# Editing a minibinder against a Bacillota cupin

The target is a cupin from Bacillota, or possibly one domain of it. The site consists mostly of strands and loops, with a little helix at its edge.

Target sequence: MVRKTNVVAQQNVRGGEGTVEFHHILKEEELYGHGKLYAKVVLKPHSSIGMHQHVGNTEPYFVLKGTGVFVDNDGSRTEVHSGDVCVIEPGQSHSMENNTDEDFEMMALIYNEAAK

The starting binder is a helical protein of 75 residues: RLPDRFARMSSAERNRLLNRMLEQFREAAERNPGSREALELWREGADFEDRYNYRLSEEEGAEAFRRFMERLRAR

Co-folded model of the target and the binder:
């Protein structure tokens, strides 16, 4: 089957600022319990996903468009652009900020650690 | 306590409260690593926050938040 993404807009995601759109690639049930999210994520101008911890999973970001600031687990801040990959380990925290007047776009995947 | 209180919260207020609660749940689980109740509460809270932030519309989120807070009060 072929479909368009389902778009959900949220405010203050993870305690951040402004508006973030989740363009869902997969429905929750289509992750088959192996993860929480596979989506294109759009941070509107002056918007952010607040600092948050991943417990039992991790969330790599792959930047598609725009300029963002990735905040790593240790608090270090890195400007990121199209093609950059942002990675944390399970148990770590991160955030993403769009401090520009343009949309910032990235792919996000949340997938679980192996069951024991 | 009051379901009407939660029904009138803004998105920003709900997110701030969730973040504070999840921090407290995590800290309690870390202080009590053998406590199943503390670990379950932290996991339930984290699962709710994920769905709330990623999947729910504004209207769905407000209703789900209210129900979640009711469940916590009943514990």
């Amino acid at each position: 089957m072929v479909r368009k993404t389902n778009v959900v807009a949220q405010q203050n995601v993870r305690g951040g600022e402004g508006t973030v759109e989740f363009h869902h690639i997969l429905k929750e049930e289509e992750l088959y319990g192996h993860g929480k999210l596979y989506a294109k994520v759009v941070l509107k101008p002056h918007s952010s996903i607040g600092m948050h911890q991943h417990v039992g999973n991790t969330e790599p970001y792959f930047v598609l468009k725009g300029t963002g600031v990735f905040v790593d687990n240790d608090g270090s801040r890195t400007e990121v652009h199209s093609g950059d990959v942002c990675v944390i380990e399970p148990g770590q925290s991160h955030s993403m900020e769009n401090n520009t007047d343009e949309d910032f776009e990235m792919m996000a995947l949340i997938y679980n650690e192996a069951a024991k | 306590r009051l379901p009407d209180r939660f029904a009138r919260m803004s998105s920003a207020e709900r997110n701030r409260l969730l973040n504070r609660m999840l921090e407290q749940f995590r800290e309690a689980a870390e202080r009590n690593p053998g406590s199943r109740e503390a670990l379950e509460l932290w996991r339930e809270g984290a699962d709710f926050e994920d769905r709330y932030n990623y999947r729910l519309s504004e209207e769905e989120g407000a209703e789900a938040f209210r129900r979640f807070m009711e469940r916590l009060r009943a514990r």

All structures and effects described here come from a prediction model, and real binding may differ.

The binder's second helix meets the target's Gln11 and Asn12. Its third reaches the target's charged Arg14, Glu28 and Lys36, along with His24 and a hydrophobic patch of Phe22, Leu37 and Ile110. Each step edits the best design so far, called the reference, and is compared with it.

## R55M + L56M

What do methionines do at binder positions 55 and 56? Predicted affinity decreases. Arg55, in the third helix, hydrogen-bonds to the target's His24 and the backbone of Leu26 and Lys36, which methionine's side chain cannot reproduce. Leu56, in the following loop, bonds to the target's Gln10 through its backbone. The variant has no reliable placement, so its new contacts are unknown.

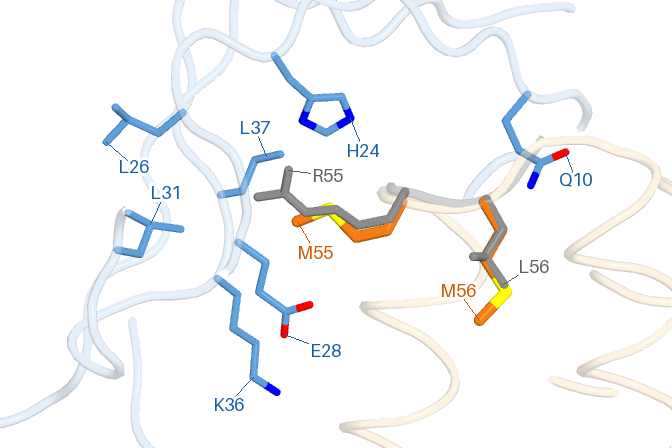
R55M + L56M near the target's Gln10, His24 and Glu28, with old side chains gray, new ones orange and target residues blue. Throughout, dashed lines are the polar contacts of just the one model drawn; the description keeps to bonds found in a majority of the models.

## N15L + Y54R

How does leucine at 15 fare with arginine at 54? The binder is far less likely to bind, by the model, and finds no clear pose. Its Asn15 bonds to the target backbone at Gln11 and Asn12, which leucine's side chain cannot do. Its Tyr54 rests on the hydrophobic patch, probably a poor home for a charge.

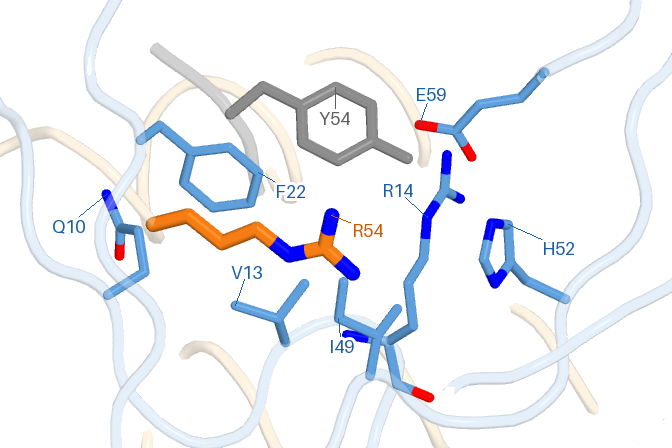
Y54R laid onto the reference pose, near the target's Val13, Arg14 and Phe22.

## R26Y + E49R

What follows from tyrosine at 26 and arginine at 49? The predicted effect is strongly negative, with no dependable pose. The binder's Arg26 only grazes the target's Gln53, but its Glu49 forms a salt bridge with the target's Arg14. Reversing that charge may cause repulsion.

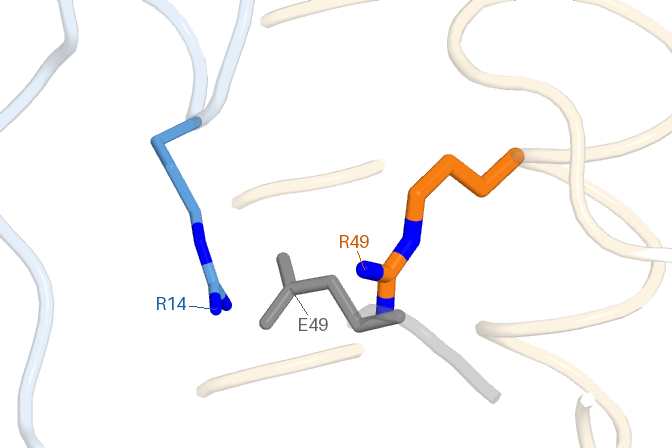
E49R laid onto the reference pose, beside the target's Arg14.

## Y54F + R55K

What about phenylalanine at 54 and lysine at 55? Predicted affinity falls, and the placement becomes uncertain. Phenylalanine lacks the hydroxyl that lets the binder's Tyr54 bond to the target's Arg14, while lysine offers fewer hydrogen-bond donors than arginine. Either loss could matter.

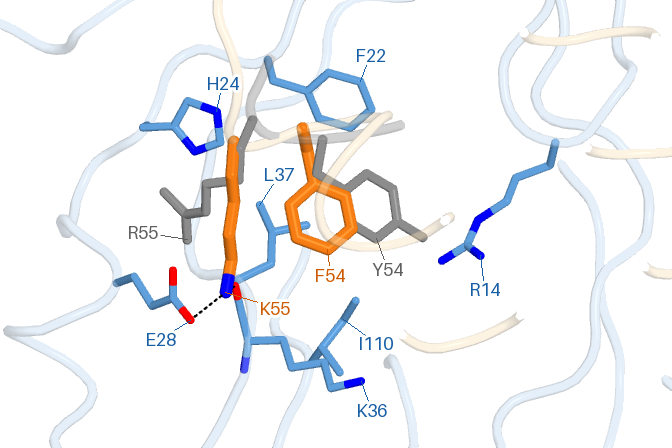
Y54F + R55K among the target's Arg14, Phe22, His24 and Glu28.

## S11Y + R26E

How does the second helix take tyrosine at 11 and glutamate at 26? The model finds binding less likely and settles on no pose. The binder's small Ser11 sits against the target's Gln11 and bonds to its backbone, so a ring may crowd that spot.

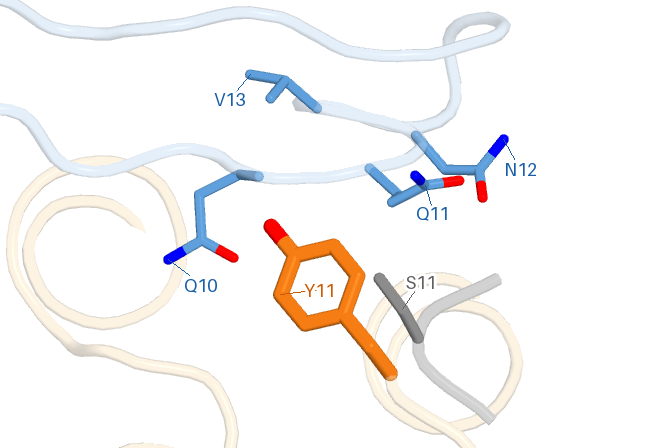
S11Y beside the target's Gln10, Gln11 and Asn12.

## N15Q + R55Y

What do glutamine at 15 and tyrosine at 55 bring? Predicted affinity increases, and both edits enter the reference. The binder's Gln15 drops the bond to the target's Gln11 but keeps the one to Asn12's backbone and now lies against that residue. Tyr55 still presses on the target's His24 and Glu28 and bonds to Lys36's backbone, while giving up the bonds to His24 and Leu26. These contacts do not clearly explain the gain.

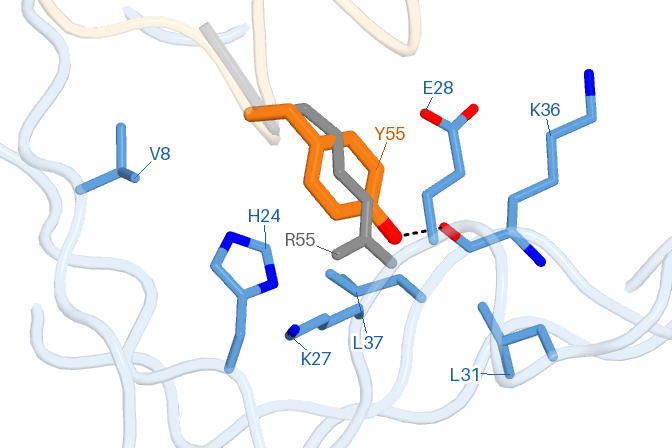
R55Y near the target's His24, Glu28 and Lys36.

## Y54N + E58Q

What happens with amides at 54 and 58? Predicted affinity drops sharply, and no trustworthy pose emerges. The binder's Glu58, in the fourth helix, merely skims the target's Ala9 to Gln11. The likelier cause is asparagine at 54, too small and polar to cover the hydrophobic patch.

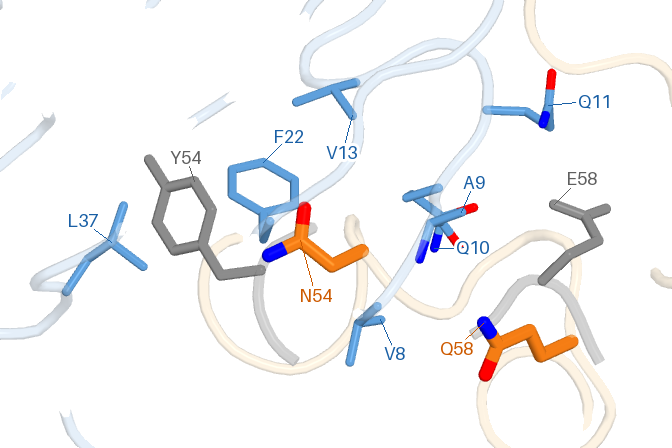
Y54N + E58Q laid onto the reference pose, near the target's Gln10, Phe22 and Leu37.

## S11T + Q15N

How does threonine at 11 combine with asparagine at 15? The predicted effect is negative. The binder's Thr11 touches the target's Gln11 but loses serine's bonds to Gln11 and Asn12. Asn15 shifts its bond from the backbone of Asn12 to that of Gln11, and the binder's Asn53 lets go of the target's Arg14. This network seems sensitive to small changes in shape.

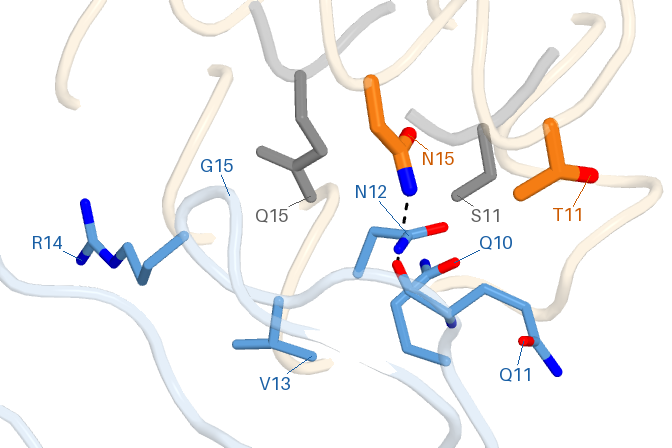
S11T + Q15N along the target's Gln10 to Gly15.

## S11R + Y54R

What do arginines do at 11 and 54? By the model, binding becomes much less likely, with no stable placement. A long side chain replaces the binder's closely fitted serine, and a positive charge replaces the ring between the target's hydrophobic patch and Arg14. Either could disrupt the fit.

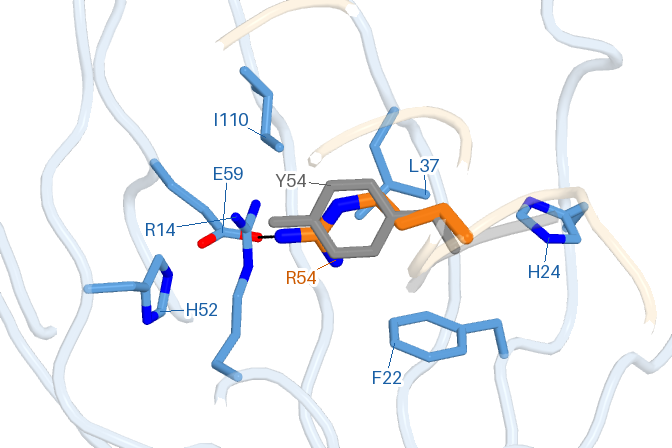
Y54R near the target's Arg14, Phe22, Leu37 and Ile110.

## Q15L + L56K

And leucine at 15 with lysine at 56? Predicted affinity decreases greatly, leaving the pose unresolved. Leucine removes the amide that bonds to the backbone of the target's Asn12. Lysine could in principle keep the binder's main-chain bond to Gln10, so its role is less clear.

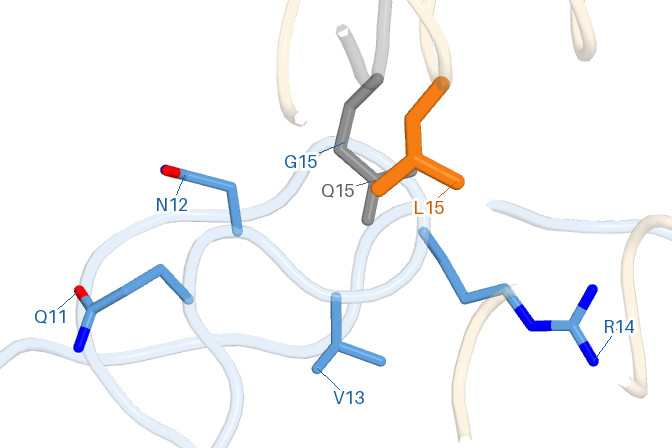
Q15L beside the target's Gln11 to Gly15.

## A12K + N53Y

What comes of lysine at 12 and tyrosine at 53? The design is less likely to bind, by the model. The binder's Lys12 leans on the target's Asn12, which alanine hardly reached, and Gln15 adds a bond to Gln11's backbone. However, Tyr53 rests on the target's Val13 and Arg14 without asparagine's bond to the Arg14 backbone, and the binder's Ser11 loses its bonds. The losses apparently outweigh the gains.

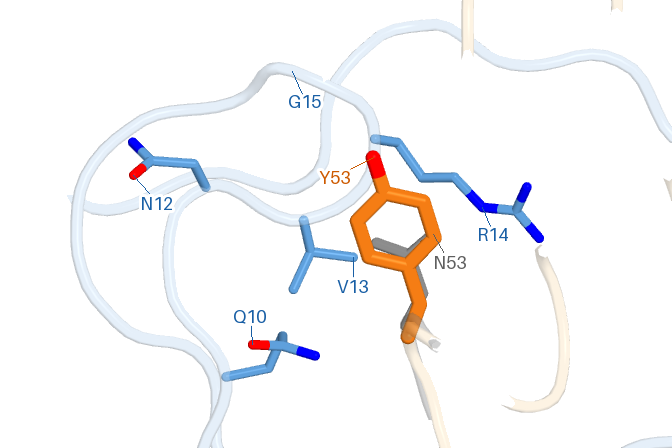
N53Y near the target's Val13 and Arg14.

## E49G + Y55R

What does glycine at 49 do alongside arginine at 55? The predicted effect is positive, making this the new reference. The binder's Arg55 recovers its bonds to the target's His24 and Leu26 backbone. Gly49 gives up the salt bridge with the target's Arg14, while the binder's Asn19 gains a bond to that residue's backbone. This bridge seems dispensable, though neither edit can be credited alone.

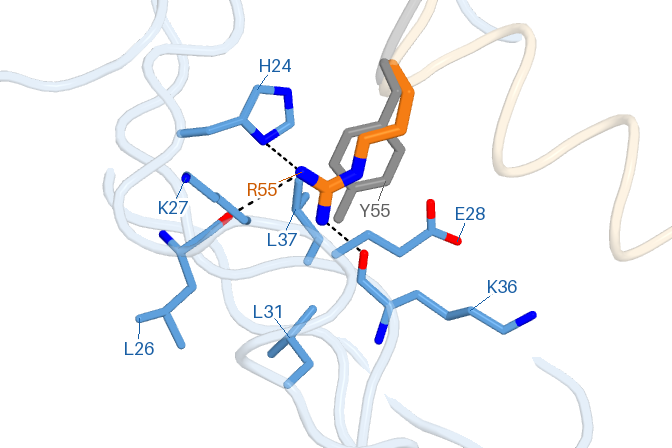
Y55R near the target's His24, Leu26, Glu28 and Lys36.

## S11G + G49D

How does glycine at 11 pair with aspartate at 49? Predicted affinity falls steeply. The binder's Asp49 forms a salt bridge with the target's Arg14, but Gly11 makes no lasting contact, and Gln15 moves from the target's Asn12 and Val13 to Arg14. Losing serine may loosen the second helix's hold.

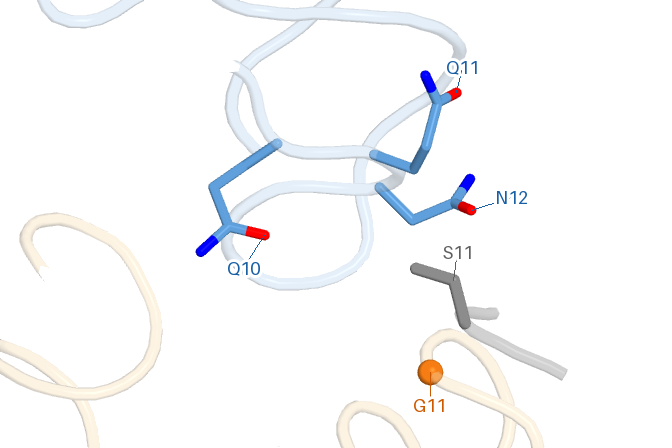
S11G beside the target's Gln10, Gln11 and Asn12.

## G49Y + E58L

What about tyrosine at 49 and leucine at 58? Binding is more likely, by the model, and both edits are kept. The binder's Tyr49 lies against the target's Arg14, a pairing that often suits aromatic rings, while Leu58 only brushes Gln10 and Gln11. The binder's Asn19 loses its bond, but Gln15 adds bonds to the target backbone at Arg14 and Gly15, which may help.

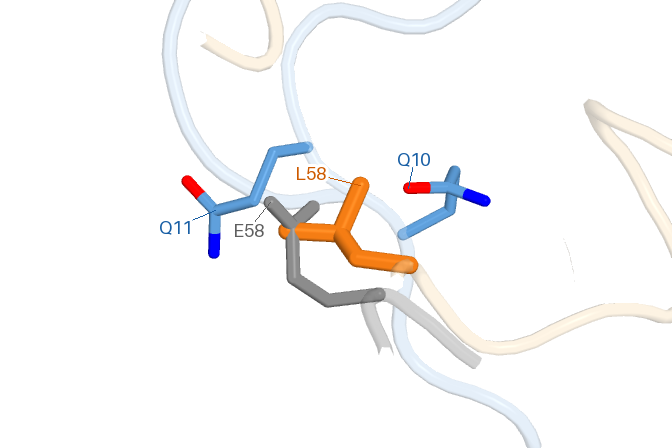
E58L beside the target's Gln10 and Gln11.

## Q15L + R26A

How does leucine at 15 fare with alanine at 26? The predicted effect is heavily negative, with no convincing pose. The binder's Arg26 has little contact to lose, whereas Gln15 bonds to the target backbone at Asn12, Arg14 and Gly15. Leucine here has now accompanied a large predicted loss with three different partners, suggesting that the amide matters.

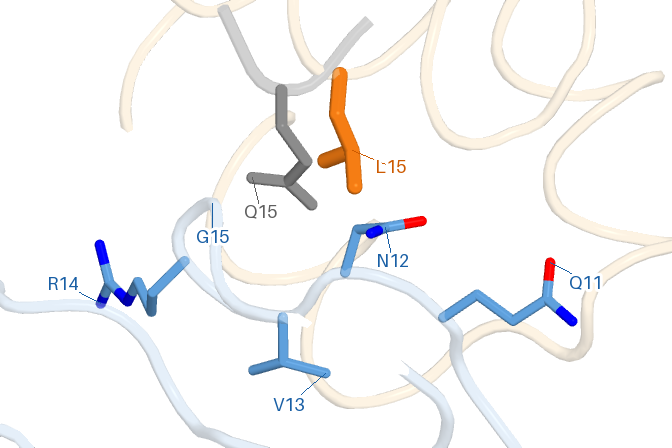
Q15L along the target's Asn12 to Gly15.

## R26K + L56P

What do lysine at 26 and proline at 56 change? Predicted affinity goes down. The binder's Lys26 gains a bond to the target's Gln53, and its Ala46 now touches the target's Val55. Pro56, however, loses the main-chain bond to the target's Gln10. Proline has no backbone NH and restricts the loop, which may explain the result.

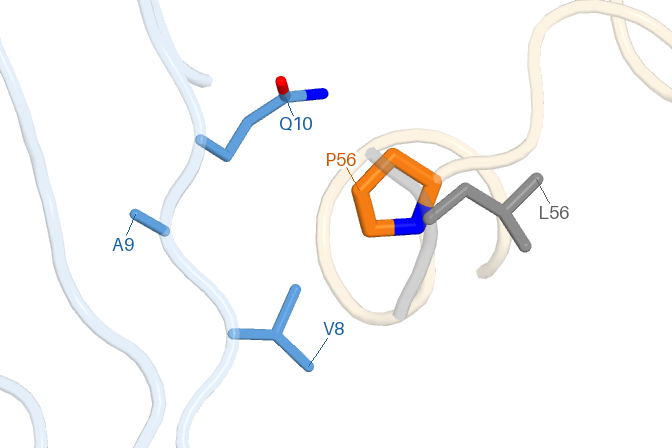
L56P near the target's Val8, Ala9 and Gln10.

## G45F + A46S

What happens with phenylalanine at 45 and serine at 46? Predicted affinity rises, and the pair joins the reference. Neither binder position touches the target consistently, before or after, so contacts offer no explanation. Replacing glycine might steady the third helix.

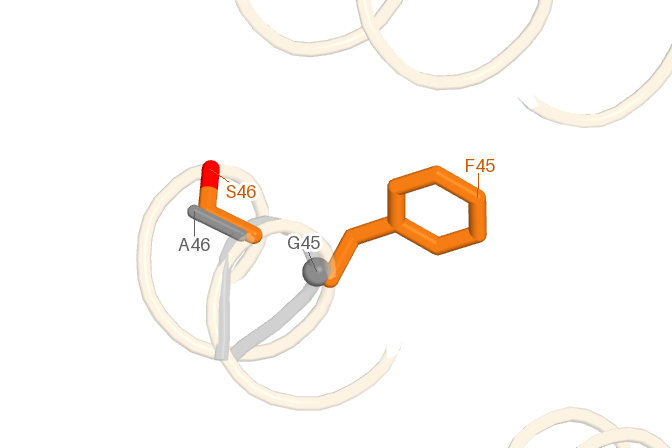
G45F + A46S, with no target residue close enough to draw.

## R51K + Y52T

How does the third helix take lysine at 51 and threonine at 52? The model rates binding far less likely. The binder's Lys51 keeps arginine's salt bridge with the target's Glu28 but not its packing, and Thr52 loses tyrosine's main-chain bond to the target's Gln10. The binder's Ser11 and Gln15 also shed bonds, hinting that the larger side chains help position both helices.

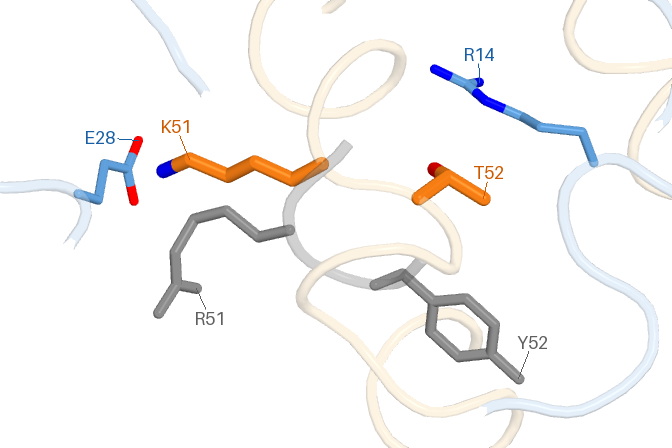
R51K + Y52T with the target's Arg14 and Glu28.

## R36P + Y49P

What do prolines do at 36 and 49? Predicted affinity plunges, and no reliable pose remains. The binder's Arg36 has no regular target contact, while Tyr49 covers the target's Arg14. Both lie in the third helix, which proline probably distorts.

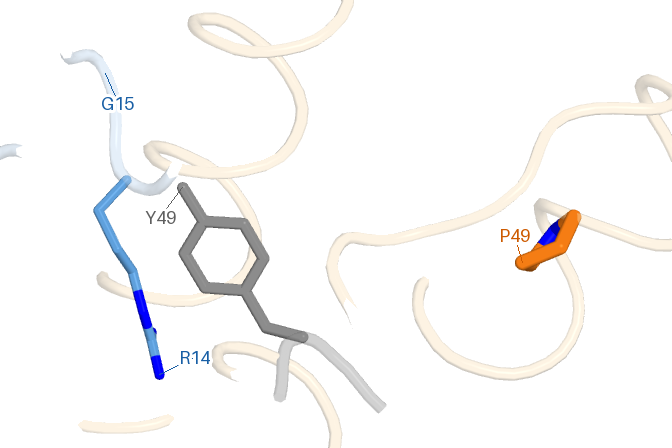
Y49P laid onto the reference pose, near the target's Arg14 and Gly15.

## N15Q + G45F + A46S + E49Y + E58L

These edits make up the best design overall. By the model, it is far more likely to bind than the start, and its interface is predicted with confidence.

Final sequence: RLPDRFARMSSAERQRLLNRMLEQFREAAERNPGSREALELWREFSDFYDRYNYRLSLEEGAEAFRRFMERLRAR

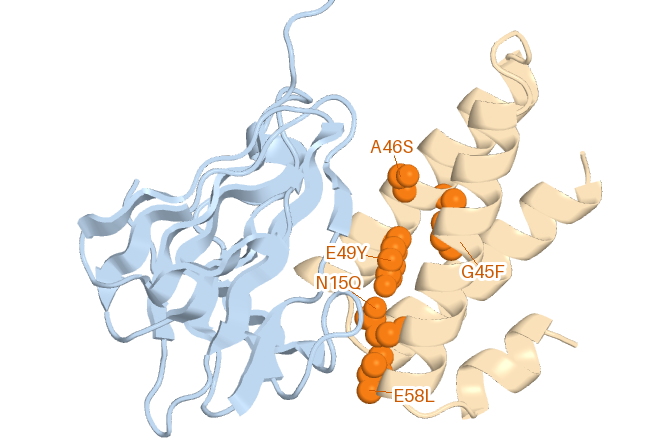
The whole final complex, with the target pale blue, the binder pale orange and side chains that differ from the start as orange spheres.

## What this target wants

The edits came in pairs, so preferences at single positions are inferences. The predictions favor polar side chains facing the target's Gln11 to Gly15: a small serine at binder position 11, glutamine at 15 and asparagine at 53. They favor tyrosine at 54, covering the hydrophobic patch and bonding to the target's Arg14, and arginine at 55 against His24, though tyrosine also appears in an improved design there.

The favored design pairs the binder's Asp47 with the target's Lys36, Asp50 with Arg14 and Lys36, and Arg51 with Glu28. Position 49 needs no acid, and tyrosine fits. The binder's Trp42 rests on the target's Val55, while Tyr52 and Leu56 hold Gln10 through their backbones.

The predictions argue against leucine at 15, arginine at 49, replacing Ser11 or Tyr54, shrinking Arg51 and Tyr52 together, and proline in the third helix or at 56.